A leucine on a target helix, flanked by polar and charged neighbours, is the most distinctive residue of this site on bacterial 2-amino-4-hydroxy-6-hydroxymethyldihydropteridine pyrophosphokinase, an enzyme of folate synthesis. The binder is a helical minibinder of 67 residues. Every structure and binding effect described here is computed, not measured.

Target sequence: MSHHPVFLALGSNIGDRENNLRTALCKLSEKKVFSPQVVSSLYETEAQYVTDQPAFLNMVLRGSTELEPLQLLTECKLTEQEMGRNFGEKRYGPRIIDIDILFYDEMMIKDKKLTIPHPGIAARRFVLEPLAEIAAEFIHPQLRLRISDLLVRCQNGGMVVKIKSTHSWISN

Starting binder: MRRLTEEQRRVRFRNLARAYARALGGSDRLTRRDLRLLAAASPEIRREIYAAGRRLYERQRREAAAR

Folding the sequences together gives this model.
Amino acid sequence: MSHHPVFLALGSNIGDRENNLRTALCKLSEKKVFSPQVVSSLYETEAQYVTDQPAFLNMVLRGSTELEPLQLLTECKLTEQEMGRNFGEKRYGPRIIDIDILFYDEMMIKDKKLTIPHPGIAARRFVLEPLAEIAAEFIHPQLRLRISDLLVRCQNGGMVVKIKSTHSWISN
Amino acid sequence: MRRLTEEQRRVRFRNLARAYARALGGSDRLTRRDLRLLAAASPEIRREIYAAGRRLYERQRREAAAR
Repeated sequence: MSHHPVFLALGSNIGDRENNLRTALCKLSEKKVFSPQVVSSLYETEAQYVTDQPAFLNMVLRGSTELEPLQLLTECKLTEQEMGRNFGEKRYGPRIIDIDILFYDEMMIKDKKLTIPHPGIAARRFVLEPLAEIAAEFIHPQLRLRISDLLVRCQNGGMVVKIKSTHSWISN
Repeated sequence: MRRLTEEQRRVRFRNLARAYARALGGSDRLTRRDLRLLAAASPEIRREIYAAGRRLYERQRREAAAR
């Protein structure tokens, strides 16, 4: 009736990455944008090459929202903007947090600015690992495969390593 | 920081509701300015803007379908 199951993916590769993820989760909850129910561990993409930028920390959330898809997207963008303001406010400046909508109920939406399910899920190991941790049996509504099956099939990306359990990083 | 008059708040609300309705229809995106103005509003006011924009969008769709 008023609660829609959703999955969100969060990522950060600038500054205190763990704290950025924790802050974003708190902001979404405090603004009643999203009611978290299950929070994944923290995962890091293990770099095989030296790069000029830090590795990403990634995690996935399962929960519910009362917002319609475009409202949820808008509030996620507002949270990203608010957090980016702390490190720069130019449109080209660094972004310390990325928030993606992975699934919204069992809906399929294909819009220039909003695609649900998120089109990158099946190709992104850094999404599939945390997603499989908390929802291995969830069936992708378009692909009709379980998340665990998608993870097994995924050939893209480097190694993704769980570096902190949920309890360890949420409690800090 | 400059306070808005009641009339200025009403105009802003209507403009954001229209922008949101256009975004629902896929004809336009919410601009960076739209997002800044939305961020300045309380979460409760944003919910009212979304609802007003939804109602406007649905009315426009019904009127277009009738013609």

That leucine is target Leu78, which the binder's Leu35, Leu38 and Arg46 rest against. Binder Arg46 also forms a salt bridge with target Glu75. All mutations below are in the binder, and each candidate is built on, and compared with, the best design so far.

## Candidate 1

Q: Arg32, in binder helix 2, contacts target Arg91 and hydrogen-bonds to its backbone, while Leu38 lies against target Leu78. What's the predicted verdict on Arg32Tyr with Leu38Val?

A: Unfavourable, with much weaker binding predicted. No reliable bound structure emerges. Valine is shorter than leucine and less suited to a helix, so it may fail to cover target Leu78, though the tyrosine could also contribute.

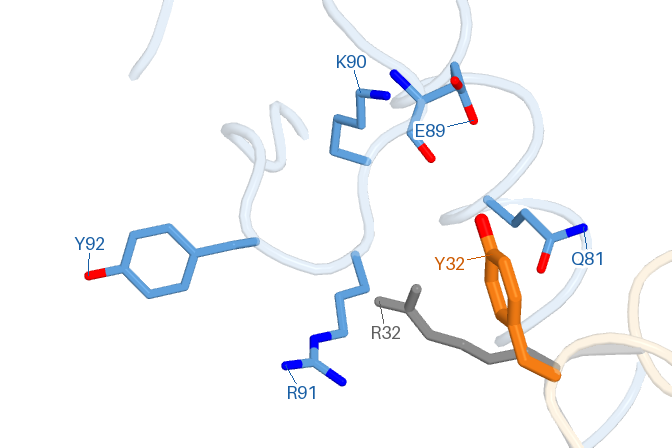
Arg32Tyr near target Gln81, Glu89 and Arg91, with the old side chain gray, the new one orange and target residues blue. Dashes in these pictures mark polar contacts in a single prediction; the text goes by what most predictions agree on, which may be fewer bonds.

## Candidate 2

Q: Tyr20, in binder helix 1, touches target Leu70 and hydrogen-bonds to the Gln71 backbone. Binder Leu35 meets target Leu78. Is Tyr20Ile with Leu35Tyr predicted to harm or help the complex?

A: Harm it. Tyr35 spreads across target Thr74, Lys77, Leu78 and Gln81, but Ile20 only grazes Leu70, and binder Arg47 loses target Leu67. The missing ring at position 20 may cost more than the wider contact at 35 returns.

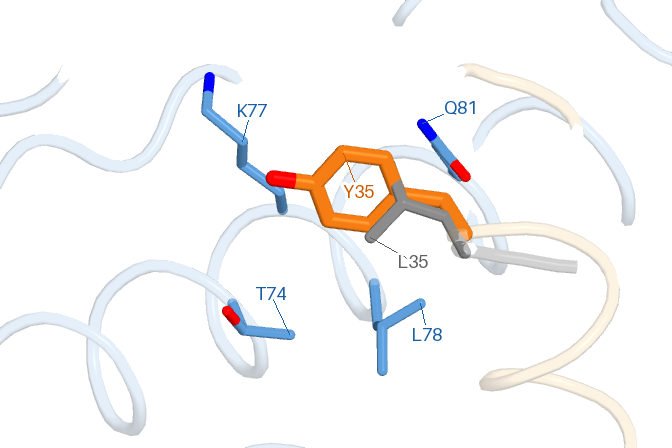
Leu35Tyr beside target Thr74, Lys77, Leu78 and Gln81.

## Candidate 3

Q: Binder Leu24, in helix 1, rests on target Leu70. Arg47, in helix 3, contacts target Leu67 and hydrogen-bonds to the Lys32 backbone. State whether Leu24Met with Arg47Lys is favourable or unfavourable for predicted binding.

A: Unfavourable, and the binder's placement becomes uncertain. Both swaps look conservative, yet methionine is more flexible than leucine, and lysine lacks arginine's broad hydrogen-bonding tip. Either difference could matter.

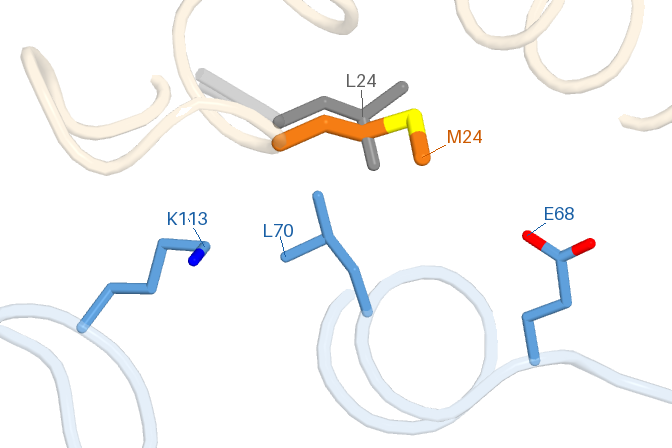
Leu24Met near target Glu68, Leu70 and Lys113.

## Candidate 4

Q: Asp28, in a binder loop, brushes target Lys113, and Leu35 sits against target Leu78. Is the Asp28Tyr, Leu35His variant predicted to bind more tightly than the best design so far?

A: No, far less tightly, with no dependable bound arrangement. A polar histidine is plausibly a poor partner for target Leu78, although its effect cannot be separated from that of Asp28Tyr.

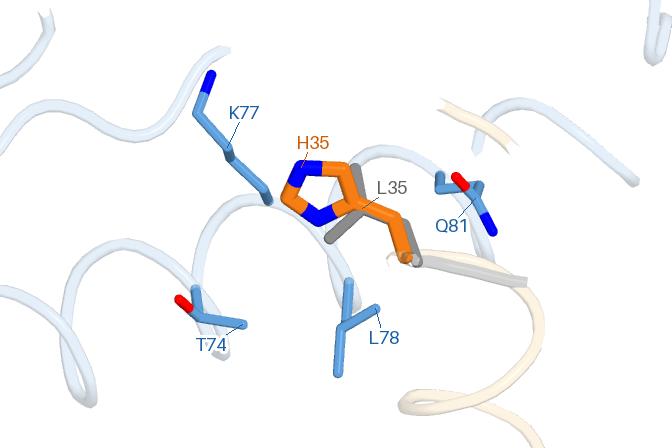
Leu35His with target Thr74, Lys77, Leu78 and Gln81.

## Candidate 5

Q: Ala41, in the loop between binder helices 2 and 3, has no lasting contact with the target. What's the predicted verdict on Ala41Phe?

A: Favourable: predicted binding improves greatly. Phe41 makes no lasting target contact either, so the contacts do not explain the gain. The ring might steady the binder's own fold. Ala41Phe is carried forward.

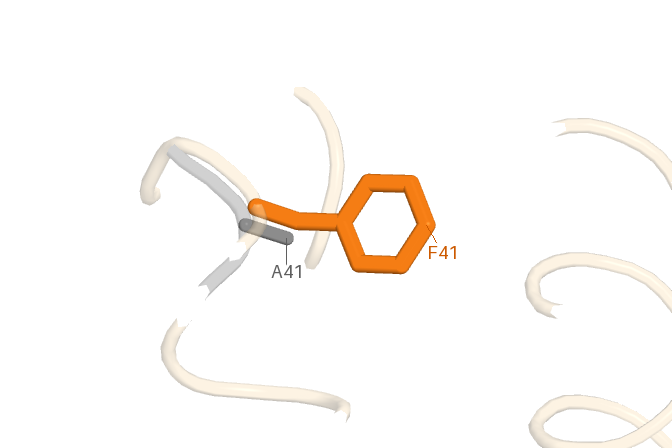
Ala41Phe, with no target residue near enough to be drawn.

## Candidate 6

Q: Binder Leu24 and Leu38 cover target Leu70 and Leu78, respectively. Is Leu24Val with Leu38Glu expected to be harmful or helpful to the complex?

A: Very harmful, leaving no trustworthy model of the complex. Valine shortens one hydrophobic contact, and glutamate brings a charge to the other. Disturbing either leucine pairing could account for the loss.

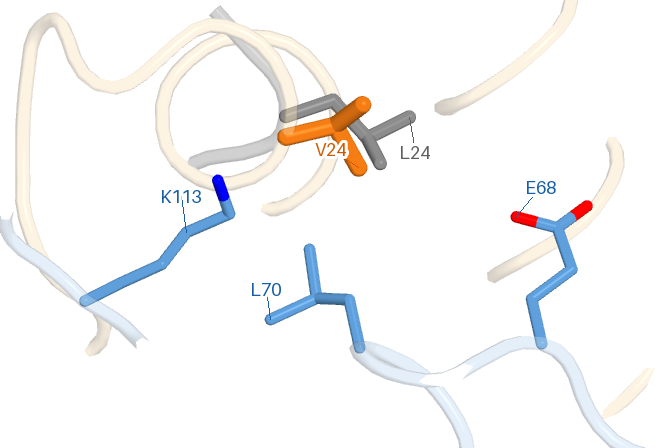
Leu24Val near target Glu68, Leu70 and Lys113.

## Candidate 7

Q: Binder loop residue Arg29 only skims target Lys113, and Ala39, in helix 2, hardly reaches target Leu78 and Gln81. State whether Arg29Asp with Ala39Leu is favourable or unfavourable for predicted binding.

A: Favourable. Asp29 settles against target Lys113, Leu39 reaches Leu78 and Glu82, and binder Pro43 gains contact with target Lys31. Removing a positive charge near a lysine and extending the hydrophobic cover of Leu78 are both plausible reasons, and neither is tested alone. Both mutations are carried forward.

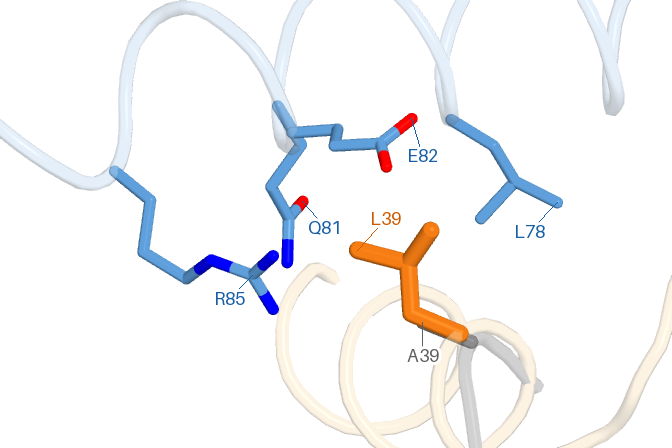
Ala39Leu beside target Leu78, Gln81, Glu82 and Arg85.

## Candidate 8

Q: Binder Tyr20 contacts target Leu70 and hydrogen-bonds to the Gln71 backbone, while the backbone of Ala23, also in helix 1, hydrogen-bonds to target Lys113. Is the Tyr20Phe, Ala23Leu variant predicted to bind more tightly than the best design so far?

A: No, about as tightly. Phe20 lies against target Leu70 and Gln71, Leu23 meets Leu70 and Lys113, and the backbone of binder Gly26 now bonds to Lys113. This suggests that the ring at position 20 matters more than its hydroxyl. Neither mutation is kept.

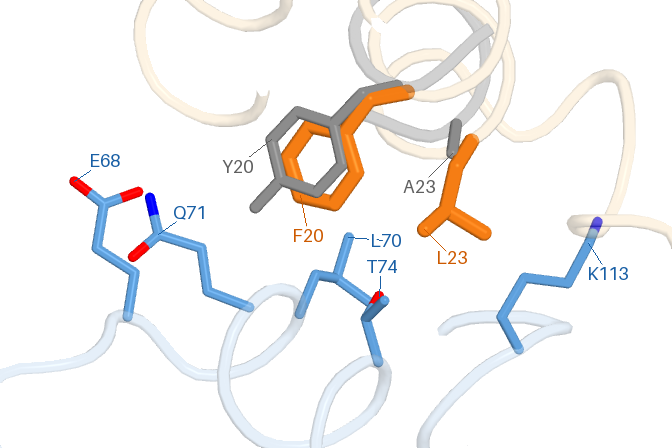
Tyr20Phe and Ala23Leu among target Leu70, Gln71, Thr74 and Lys113.

## Candidate 9

Q: Ser27, in the loop after binder helix 1, makes no persistent target contact. What's the predicted verdict on Ser27Glu?

A: Neutral. Predicted binding is essentially unchanged. Glu27 also stays clear of the target, probably leaving its charge in solvent. The design retains serine.

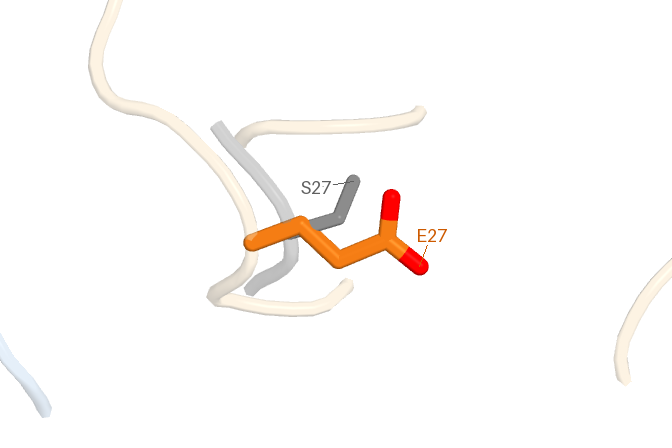
Ser27Glu, with no target residue close enough to appear.

## Candidate 10

Q: Tyr50, in binder helix 3, lies across target Gln71, Thr74 and Glu75 and hydrogen-bonds to Glu75. Is Tyr50Arg predicted to be harmful or helpful to the complex?

A: Severely harmful, and the binder has no well-defined position on the target. Arginine could in principle pair with Glu75, but a flexible chain probably cannot replace the ring's broad, rigid surface. It may also repel binder Arg46, which already pairs with that glutamate.

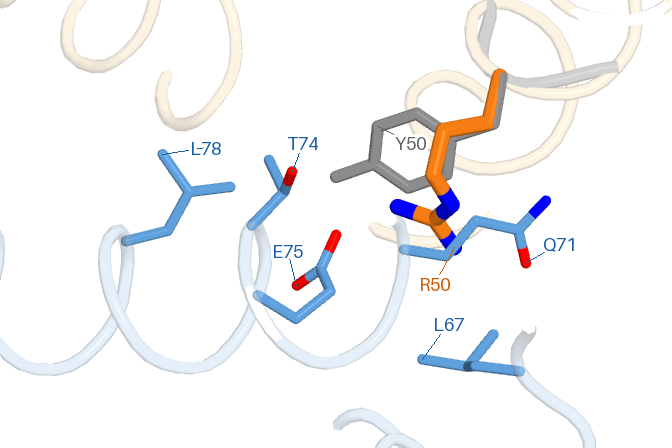
Tyr50Arg with target Gln71, Thr74, Glu75 and Leu78.

## Candidate 11

Q: In the best design so far, binder Arg47 leans on target Leu67. State whether Arg47Asp is favourable or unfavourable for predicted binding.

A: Unfavourable. Asp47 scarcely reaches target Leu67. Binder Asp29 gains a salt bridge to target Lys113, but Ala23 loses its hydrogen bond to that lysine, and binder Pro43 leaves target Lys31. Arginine's length and broad tip probably help seat helix 3 in a way that a short acid cannot.

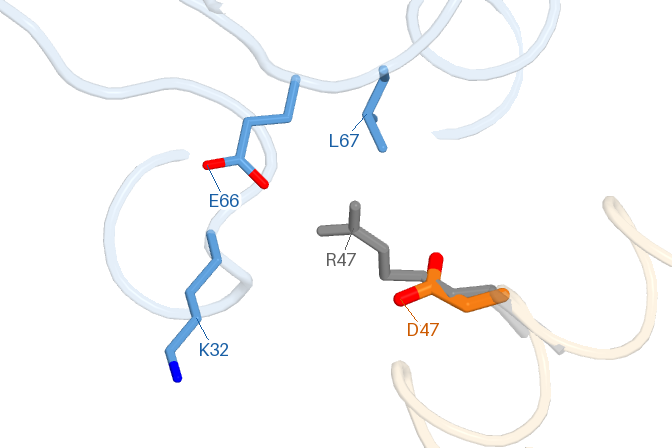
Arg47Asp near target Lys32, Glu66 and Leu67.

## Candidate 12

Q: Binder loop residue Leu30 sits on target Thr74, and Leu38 on target Leu78. Is the Leu30Ser, Leu38Val variant expected to bind more tightly than the best design so far?

A: No, much less tightly, and no convincing complex is predicted. Both mutations remove hydrophobic bulk from contacts with the central target helix. Every candidate that replaces Leu38 fares badly, but each carries a second mutation, so the case against changing it is circumstantial.

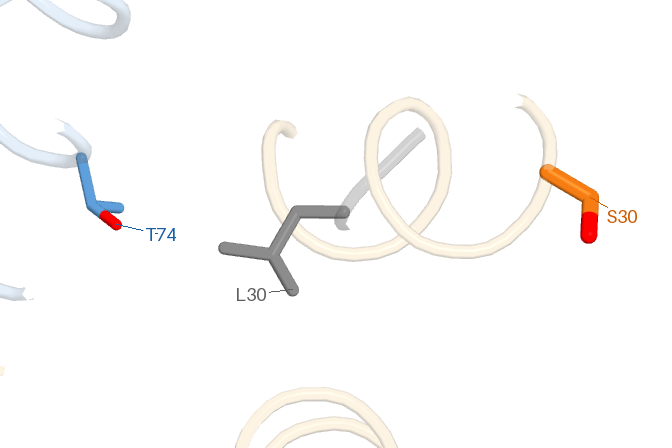
Leu30Ser beside target Thr74.

## Candidate 13

Q: Binder Asp28 now has no stable target contact, and Arg32 only grazes target Gln81 and Glu89. What's the predicted verdict on Asp28Glu with Arg32Asp?

A: Neutral, with little change in predicted binding. Glu28 remains off the target, and Asp32 just brushes target Gln81. Both positions seem peripheral in this design. Neither mutation is adopted.

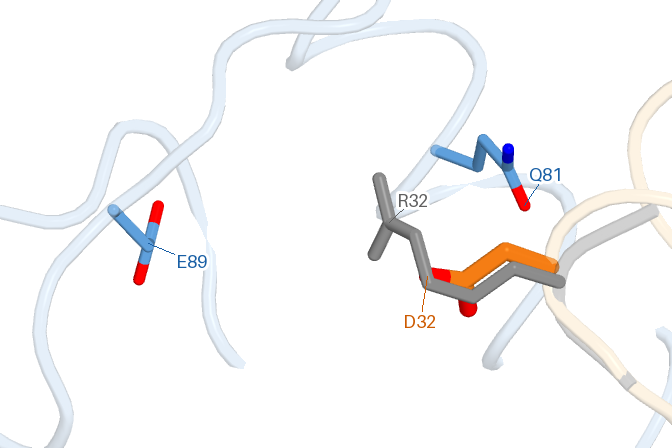
Arg32Asp near target Gln81 and Glu89.

## Candidate 14

Q: Binder Arg32 still sits at the fringe of target Gln81 and Glu89. Is Arg32Asp alone predicted to be harmful or helpful to the complex?

A: Neither; it is roughly neutral and is not kept. Asp32 contacts target Phe87 with no evident benefit. Tolerance of a charge reversal here points toward Leu38Val as the problem in candidate 1, although that candidate puts tyrosine at position 32 of an earlier design.

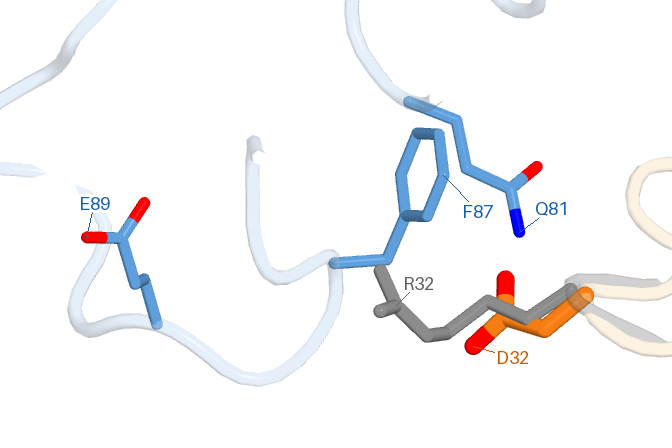
Arg32Asp with target Gln81, Phe87 and Glu89.

## Candidate 15

Q: Binder Ala23 hydrogen-bonds through its backbone to target Lys113. State whether Ala23Leu alone is favourable or unfavourable for predicted binding.

A: Neither; it looks neutral. Leu23 rests against target Lys113 in place of the hydrogen bond, and binder Leu35 gains contact with target Gln81. The exchange appears to be even, and alanine stays.

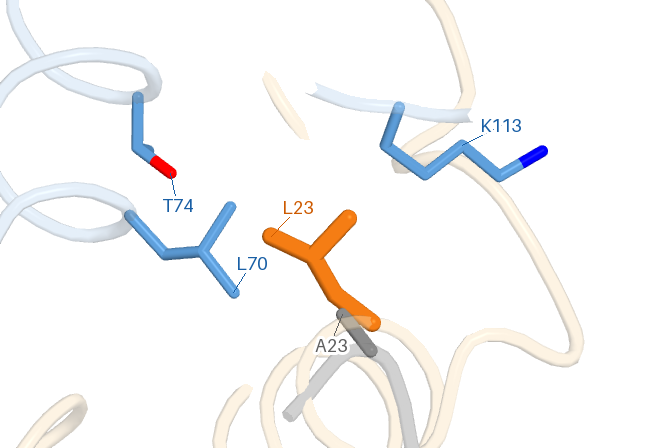
Ala23Leu near target Leu70, Thr74 and Lys113.

## Candidate 16

Q: Binder Leu35 now lies against target Lys77 and Leu78, and Arg54, in helix 3, forms a salt bridge with target Glu68. Is the Leu35Ala, Arg54Tyr variant predicted to bind more tightly than the best design so far?

A: No, far less tightly. Ala35 makes only glancing contact with target Leu78 and Gln81, and Tyr54 finds no lasting partner. Binder Tyr20 loses target Leu70, Ala23 loses its bond to target Lys113, and Asp29 trades its packing on that lysine for a salt bridge. Removing a hydrophobic contact and a charge pair together probably loosens the wider interface, though their shares are unknown.

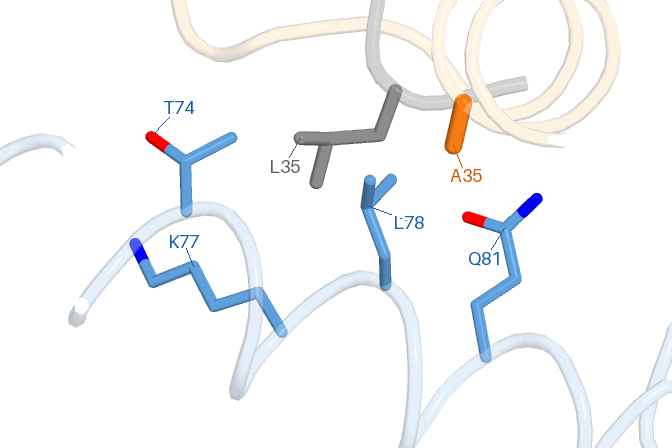
Leu35Ala beside target Thr74, Lys77, Leu78 and Gln81.

## Candidate 17

Q: Binder Tyr20 touches target Leu70 and bonds to the Gln71 backbone, and Ala23 bonds to target Lys113. What's the predicted verdict on Tyr20Arg with Ala23Lys?

A: Unfavourable, with far weaker binding predicted and no reliable bound structure. Arg20 replaces the ring beside hydrophobic Leu70 with a charged chain, while Lys23 brings a like charge toward Lys113. Either could be responsible.

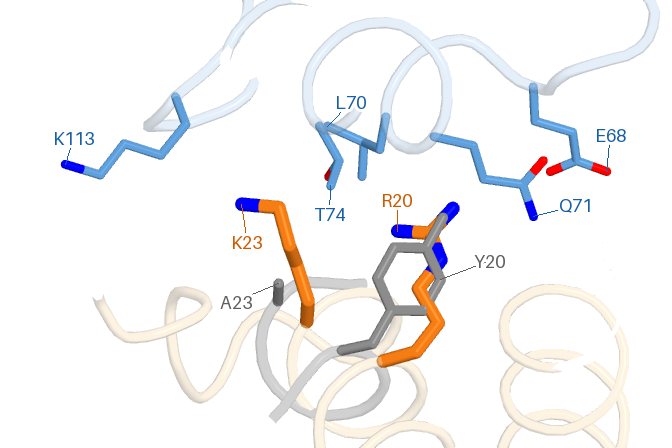
Tyr20Arg and Ala23Lys among target Glu68, Leu70, Gln71 and Lys113.

## What this target wants

The best design overall is candidate 7, carrying Arg29Asp, Ala39Leu and Ala41Phe. Its interface is modelled with confidence, and its predicted binding is far better than that of the starting binder.

Final binder: MRRLTEEQRRVRFRNLARAYARALGGSDDLTRRDLRLLLAFSPEIRREIYAAGRRLYERQRREAAAR

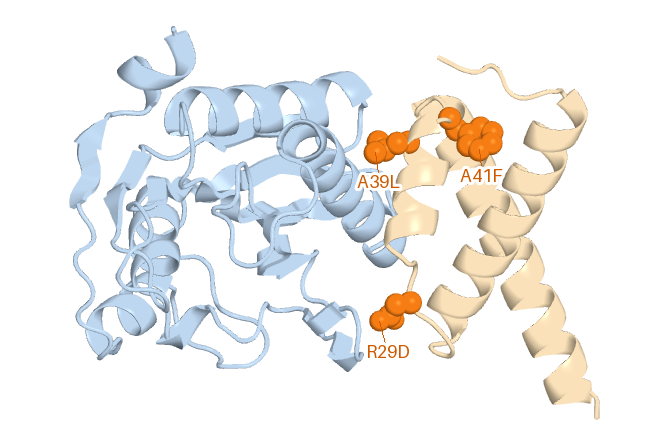
The whole final complex, with the target pale blue, the binder pale orange and the side chains that differ from the start as orange spheres.

The predictions favour hydrophobic cover along the central target helix: binder leucines at 35, 38 and 39 around Leu78, at 30 on Thr74 and at 24 on Leu70, with an aromatic ring at 20 also meeting Leu70. Much of this evidence comes from paired mutations. Single mutations give firmer support to binder Tyr50 across target Gln71, Thr74 and Glu75, Arg47 against target Leu67, and Phe41, whose large predicted benefit comes without lasting target contact.

Around this core, the favoured design places Asp29 by target Lys113 and keeps salt bridges from Arg54 to target Glu68 and from Arg46, which is never varied, to target Glu75. Binder positions 23, 27, 28 and 32 tolerate some substitutions without predicted gain. The predictions argue against shortening the interface leucines or making them polar, replacing the rings at 20 and 50 with arginine, putting a short acid at 47 and, more tentatively, placing positive charge beside target Lys113.